# Designing a nanobody against a PerC family regulator

The target is a PerC family transcriptional regulator from the Klebsiella/Raoultella group, possibly a single domain of it.

Target sequence: MSRSAKRPPLVAVTPAAMEIEQRAIARENKGQYRLAARLWLECMDAATGEVERARIAIRRDQCIGRGNRLRQGCYAGICATSGVIYD

Starting nanobody, numbered sequentially along the chain: QVQLVESGGRLVQTGGSLRLSCAASGDIFRILGMGWFRQAPGKEREFVAAITWRGDSTYYADSVAGRFTISRDNAKNTVALQMNSLKPEDTAIYYCAAAVGLSTGAEFDYWGQGTQVTVSS

Here is the predicted structure of the unmutated complex.
Amino acid sequence: MSRSAKRPPLVAVTPAAMEIEQRAIARENKGQYRLAARLWLECMDAATGEVERARIAIRRDQCIGRGNRLRQGCYAGICATSGVIYD
Amino acid sequence: QVQLVESGGRLVQTGGSLRLSCAASGDIFRILGMGWFRQAPGKEREFVAAITWRGDSTYYADSVAGRFTISRDNAKNTVALQMNSLKPEDTAIYYCAAAVGLSTGAEFDYWGQGTQVTVSS
């Protein structure tokens, strides 16, 4: 039994997409929303189900929205997006 | 908590066009995205198109890409599906669905009653 499978609502069901989803969520948890949004796009491309892809697309839109709100909170030139180091 | 009402389904000829509409009411501020699905007799319900609620992404099934356009009527929480170049295989009951959630873009939990589209040869 995986400890991580217990709580977060998962949107992907294709195995390859599920792996990418976990990486996208990890980036969101670090506040790296632009990187997470790119991973959600890759997640959607890996998904084989059309409903699965639609759900991933909606999840990505939420991620982008969270990133946009963070940029609106920039002060004195410090922004989450200016400090992102691409993995 | 969200109610969806479809309209616009009718009989059309092959090659014709039709516009479906879906009005959302209730807890509309919780909507994360909306989509169209369809179900032909004897077949599984299938995805047609979706639009994200924050405003800038649309997605289409391969079978309808280039022929159908999903759009959002701003301010009224209505989505539309413009269907062009209709084919007999587009015959189905078309359902509007909404993804609503505190913690998810995950599930289309709310569904309309459907509107029948019939494309004759």

All structures and outcomes here are computed predictions, and none has been measured.

## Variant 1

Q: The binder's T52, in CDR2, rests against the target's A57, I58 and D61. Does T52H gain or lose predicted affinity?

A: It loses a great deal, and no reliable pose emerges. The imidazole ring is probably too bulky for the space threonine fills. The starting design remains the current lead.

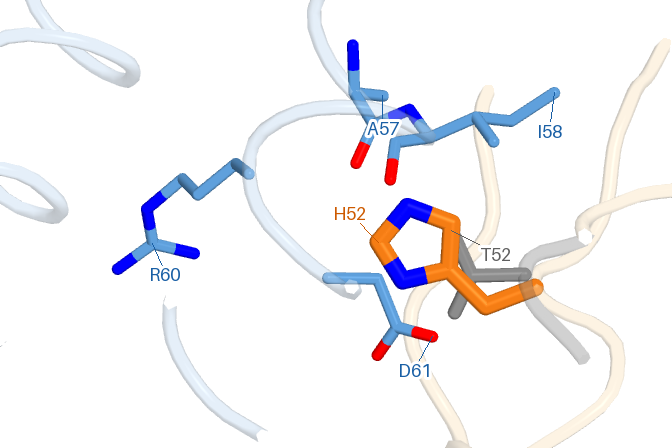
T52H overlaid on the earlier pose near target A57, I58, R60 and D61, with the old side chain gray, the new one orange and target residues blue. Only one of the repeated predictions is pictured each time, with dashes for its possible hydrogen bonds; the description keeps to bonds found in a majority of the models.

## Variant 2

Q: In CDR3, S103 grazes the target's P9, T104 has no stable contact, and G105 brushes the target's V11 and R55. In which direction does S103P/T104L/G105V push predicted binding?

A: Sharply downward, with no trustworthy complex. Adding proline and removing glycine may restrict the loop's shape, but the three effects cannot be separated.

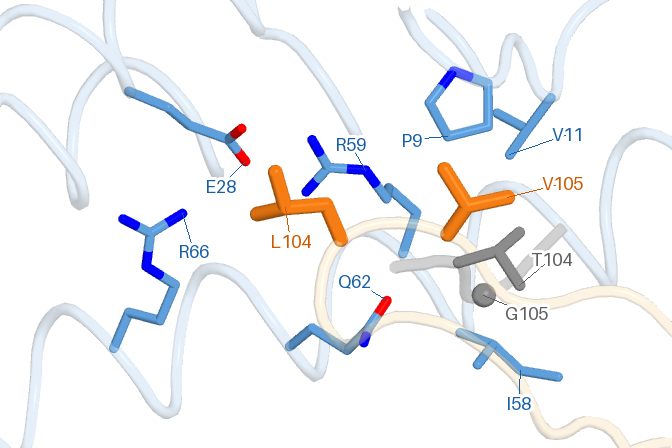
G105V and T104L overlaid on the earlier pose, near target P9, V11, I58, R59 and Q62.

## Variant 3

Q: Y59, in CDR2, lies against the target's M44 and A57. Is Y59S predicted to bind better than, worse than or the same as the current lead?

A: Much worse, and its placement is uncertain. Serine is presumably too short to cover the hydrophobic patch that the aromatic ring reaches.

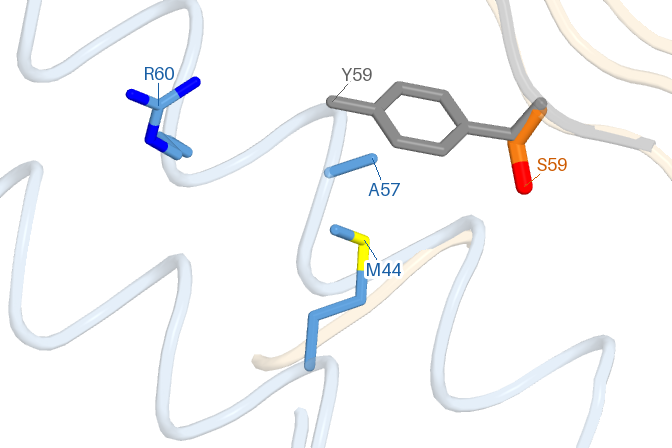
Y59S overlaid on the earlier pose, near target M44, A57 and R60.

## Variant 4

Q: In CDR1, L32 contacts the target's I58 and Q62, and G33 skims I58. CDR2's A50 just reaches the target's A54. In what direction, if any, would L32I/G33Y/A50N move predicted binding?

A: Far downward, leaving no dependable pose. Crowding from tyrosine in place of glycine is plausible, though this variant isolates no single substitution.

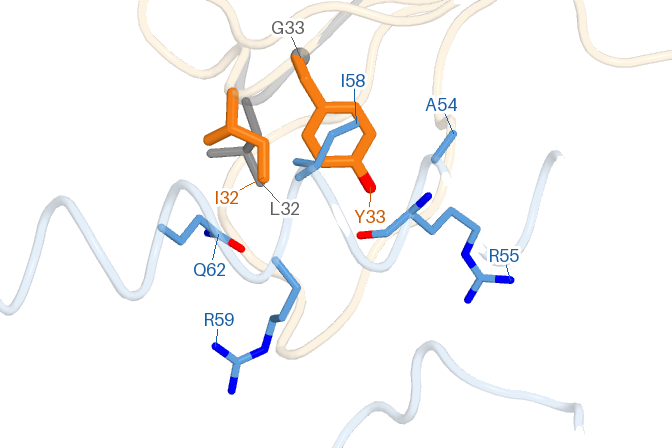
L32I and G33Y overlaid on the earlier pose, near target A54, R55, I58, R59 and Q62.

## Variant 5

Q: The binder's A50 only grazes the target's A54. Does A50I gain or lose predicted affinity?

A: Neither; it is about unchanged. I50 meets the target's I58 and the pose shifts. The binder's L102 also reaches I58, while G101 and E107 gain backbone hydrogen bonds with the target's R55. The rearrangement may cost as much as these contacts offer, and A50I is not kept.

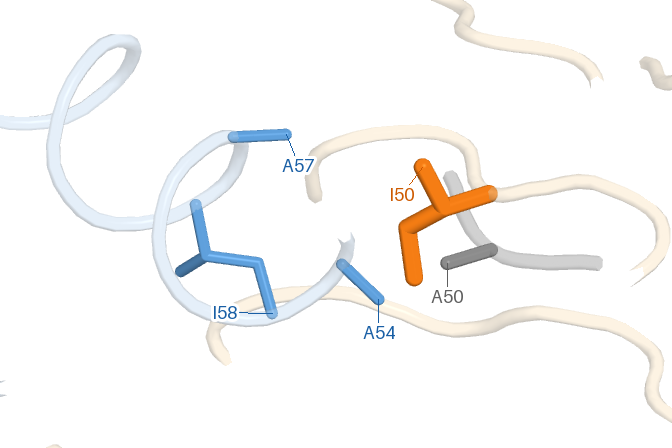
A50I near target A54, A57 and I58.

## Variant 6

Q: The binder's T52 sits against the target's A57, I58 and D61. In which direction does T52V push predicted binding?

A: Steeply downward, without a reliable pose. Valine has nearly threonine's shape but a methyl in place of its hydroxyl, which suggests that the polar group matters beside the acidic D61.

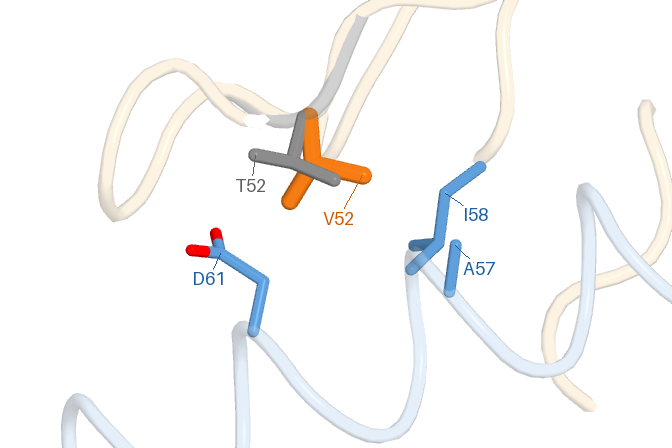
T52V overlaid on the earlier pose, near target A57, I58 and D61.

## Variant 7

Q: The binder's G33 and A50 lightly touch the target's I58 and A54 respectively, while T104 has no lasting contact. Is G33E/A50V/T104S predicted to be better, worse or the same?

A: Far worse, with no convincing complex. Since position 50 tolerates the larger isoleucine, valine is a weaker suspect than a glutamate beside the hydrophobic I58. T104S could also contribute.

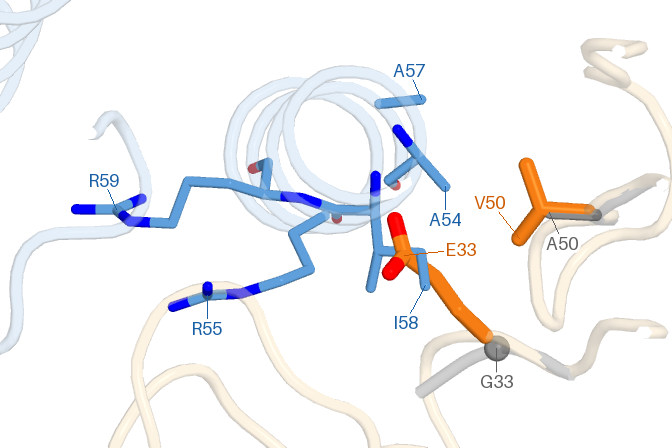
G33E and A50V overlaid on the earlier pose, near target A54, R55, A57, I58 and R59.

## Variant 8

Q: G33, in CDR1, makes glancing contact with the target's I58. In what direction, if any, would G33L move predicted binding?

A: Strongly downward, and the pose becomes unreliable. Even a hydrophobic residue fares badly on its own here. Together with the tyrosine and glutamate variants, this suggests there is little room for a side chain.

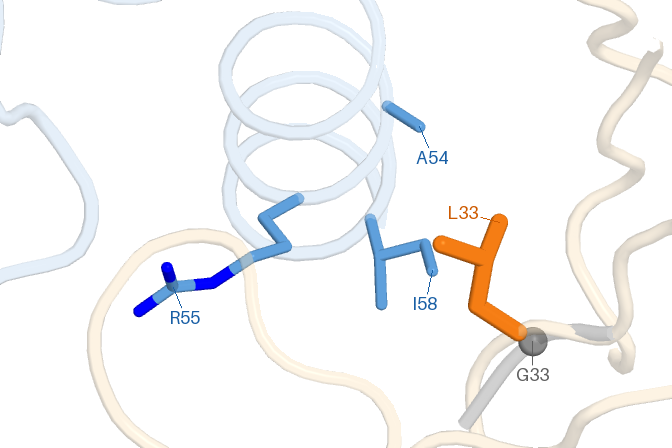
G33L overlaid on the earlier pose, near target A54, R55 and I58.

## Variant 9

Q: CDR2's D56 has no stable contact, while CDR3's A99 and S103 brush the target's I58 and P9 respectively. Does D56I/A99G/S103D gain or lose predicted affinity?

A: It loses heavily, and no pose is well supported. The light original contacts do not explain the loss or identify a culprit.

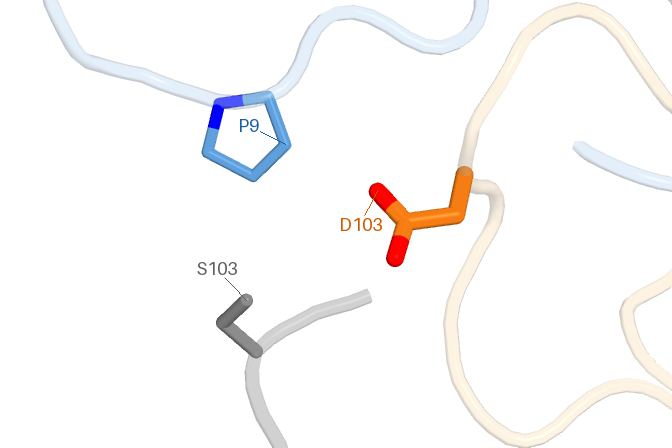
S103D overlaid on the earlier pose, near target P9.

## Variant 10

Q: F108, in CDR3, presses against the target's helical residues A54, R55 and I58. In which direction does F108L push predicted binding?

A: Far downward, with no dependable placement. Leucine is still hydrophobic, but it probably cannot span these residues as the broad, flat ring does.

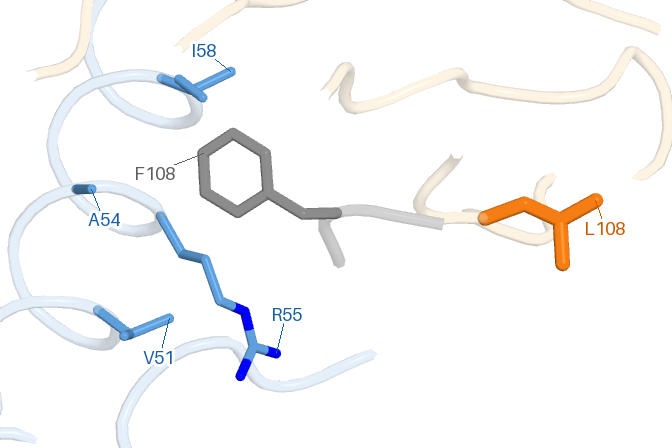
F108L overlaid on the earlier pose, near target V51, A54, R55 and I58.

## Variant 11

Q: The binder's T104 makes no consistent contact with the target. Is T104I predicted to be better, worse or the same?

A: Much worse, with an uncertain pose. No lost contact accounts for this, so an effect on the shape of CDR3 is one possibility.

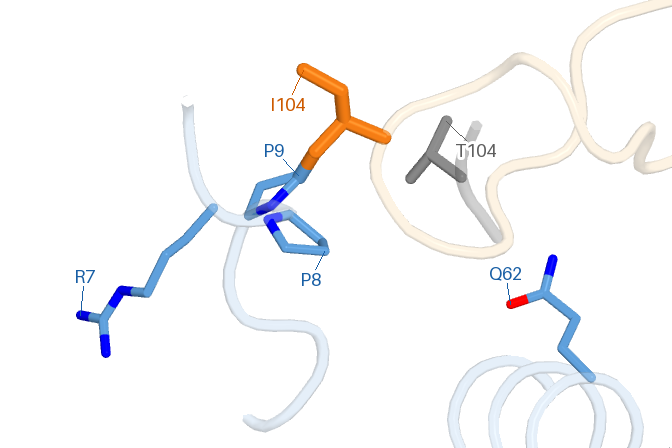
T104I near target R7, P8, P9 and Q62.

## Variant 12

Q: A106, in CDR3, just touches the target's R55. In what direction, if any, would A106E move predicted binding?

A: Sharply downward, and no credible complex forms. Glutamate could in principle pair with arginine, but its charge may be poorly accommodated near the target's hydrophobic L10 and V11.

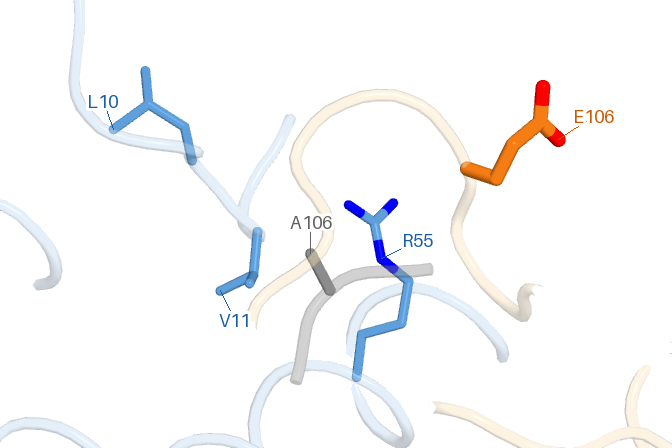
A106E overlaid on the earlier pose, near target L10, V11 and R55.

## Variant 13

Q: CDR2's G55 skims the target's D61. In CDR3, T104 has no stable contact and A106 grazes the target's R55. Does G55R/T104G/A106V gain or lose predicted affinity?

A: It gains, and becomes the current lead. The binder's new R55 lies against the target's D61 and I64, with a backbone hydrogen bond to D61. G104 gains a backbone hydrogen bond with the target's R59. V106 nestles against the target's V11, I58 and R59, and makes a backbone hydrogen bond with its R55.

Glycine may let the loop bend closer while valine fills a largely nonpolar niche, which would fit the earlier losses at both positions. No one substitution can claim the gain.

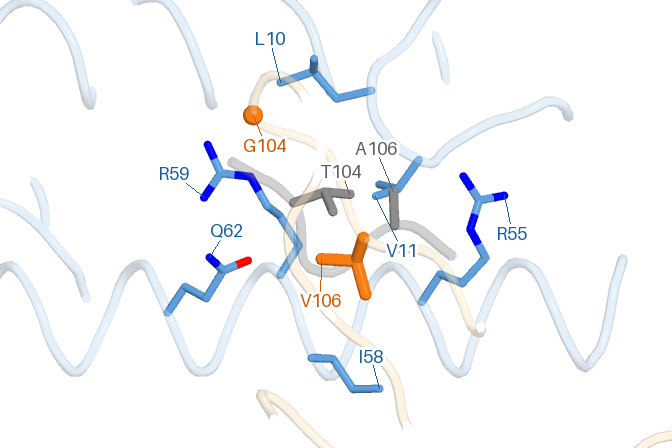
A106V and T104G near target L10, V11, R55, I58, R59 and Q62.

## Variant 14

Q: In the current lead, G105 brushes L10 and V11 in a target loop. In which direction does G105A push predicted binding?

A: Downward. A105 grazes only L10, although V106 gains packing against the target's R55. This part of CDR3 may need glycine's backbone freedom, consistent with the earlier variant containing G105V. G105 stays.

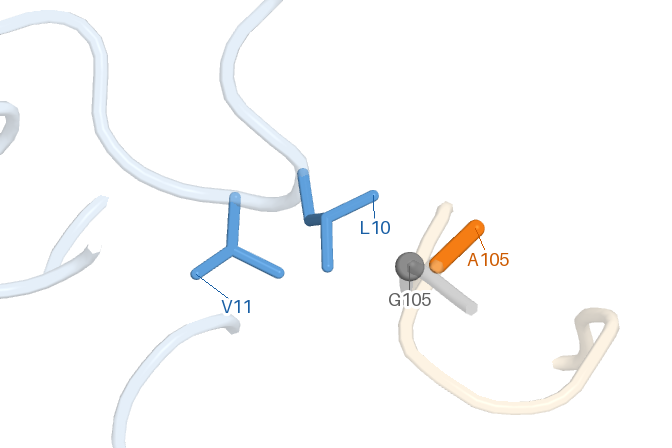
G105A near target L10 and V11.

## Variant 15

Q: G101, in CDR3, has no persistent target contact. Is G101M predicted to be better than, worse than or the same as the current lead?

A: Better, so it is carried forward. M101 reaches the target's R59 and Q62. Its flexible, nonpolar side chain probably settles along the carbon stems of these polar residues.

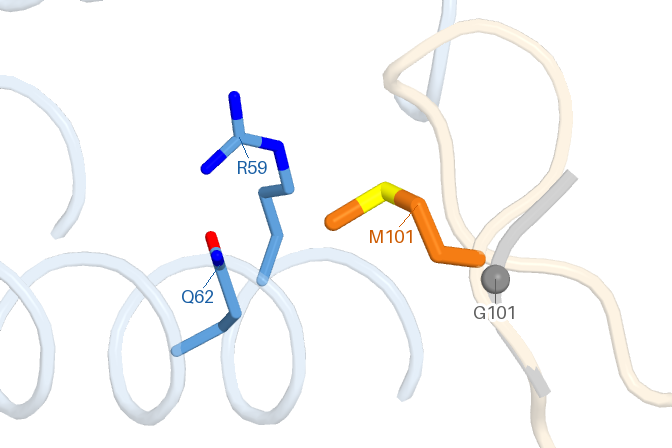
G101M near target R59 and Q62.

## Variant 16

Q: R54, in CDR2, makes a backbone hydrogen bond with the target's D61, rests on G65 and lies close to the target's R69. In what direction, if any, would R54I move predicted binding?

A: Upward, giving a new current lead. I54 keeps the hydrogen bond and covers the target's D61, Q62 and G65. The binder's W53 adds a backbone hydrogen bond with D61, while M101 loses contact with the target's R59. The gain likely reflects relief of repulsion between the two arginines and a closer fit to the helix.

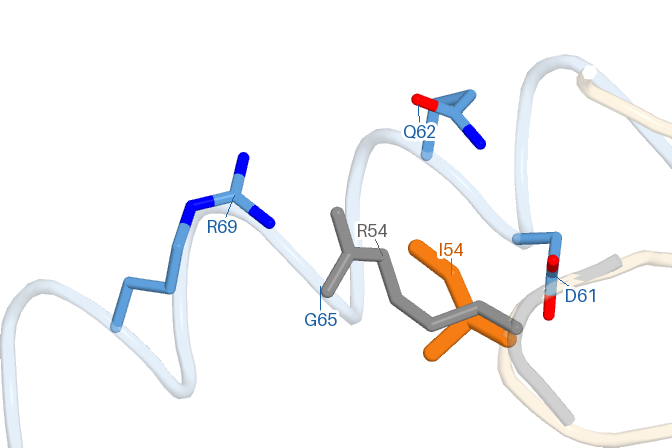
R54I near target D61, Q62, G65 and R69.

## Variant 17

Q: S103, in CDR3, now lightly touches the target's L10. Does S103Q gain or lose predicted affinity?

A: Neither; it stays about level. Glutamine also only skims L10, so its extra length seems to find nothing useful. S103 is retained.

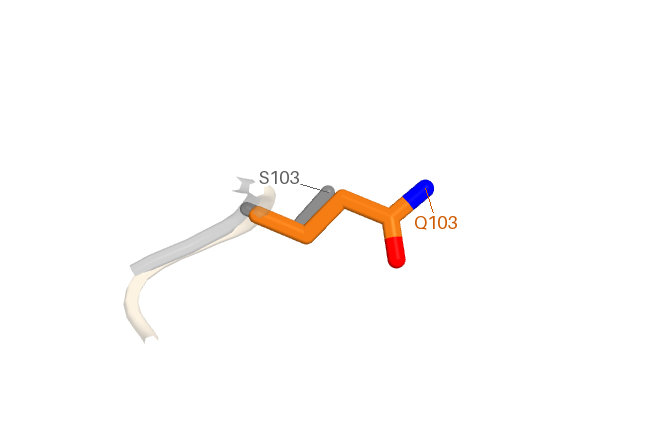
Close-up of S103Q, with no target residue near enough to draw.

## Variant 18

Q: L32, in CDR1, now rests against the target's Q62. In which direction does L32S push predicted binding?

A: Nowhere much; it stays roughly put. S32 still contacts Q62, and M101 regains the target's R59. Leucine's bulk appears dispensable in this setting, but the substitution offers no clear advantage and is not kept.

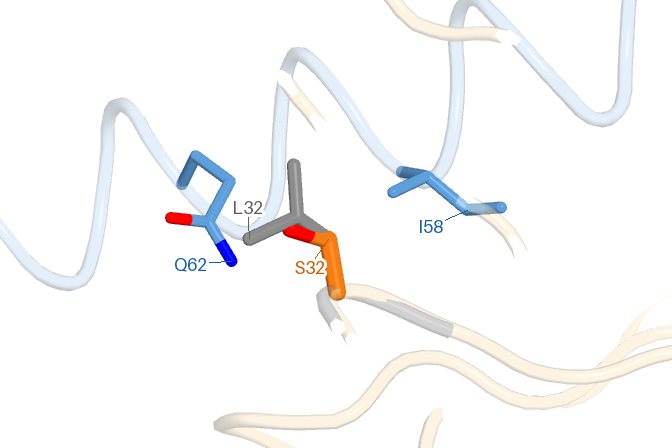
L32S near target I58 and Q62.

## The best design and what the target favors

The best design is variant 16, carrying R54I/G55R/G101M/T104G/A106V. It is predicted to bind far better than the start, with a confidently modelled interface.

Final sequence: QVQLVESGGRLVQTGGSLRLSCAASGDIFRILGMGWFRQAPGKEREFVAAITWIRDSTYYADSVAGRFTISRDNAKNTVALQMNSLKPEDTAIYYCAAAVMLSGGVEFDYWGQGTQVTVSS

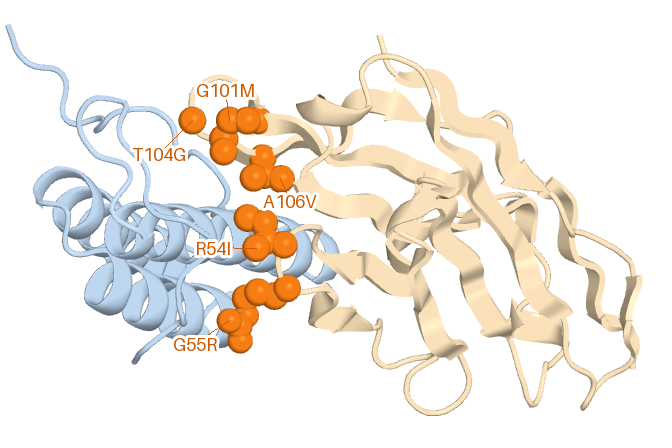
The final complex, with the target pale blue, the binder pale orange and side chains that differ from the start as orange spheres.

The predictions favor hydrophobic coverage of the target's helical surface around I58. Aromatic rings suit binder positions 59, over the target's M44 and A57, and 108, over its V51, A54, R55 and I58. Framework residues F37 and F47 extend this coverage around the target's E50, V51 and A54.

The target's D61 is the polar anchor, hydrogen bonding with the binder's T52 and making backbone hydrogen bonds with W53, I54 and R55. The predictions favor small, hydroxyl-bearing threonine at 52 and nonpolar isoleucine at 54, rather than arginine near the target's R69.

In CDR3, they favor glycines at 104 and 105 and valine at 106, whose neighbor E107 forms a salt bridge with the target's R55. The support for G104, V106 and the binder's R55 comes as a set. Methionine at 101 helps the prediction, although it is not among the firm contacts of the final model.

Binder positions 32, 50 and 103 each tolerate a tested substitution without benefit. The predictions argue against large side chains at 33, histidine or valine at 52, shrinking the rings at 59 and 108, isoleucine at 104, enlarging G105, and glutamate at 106.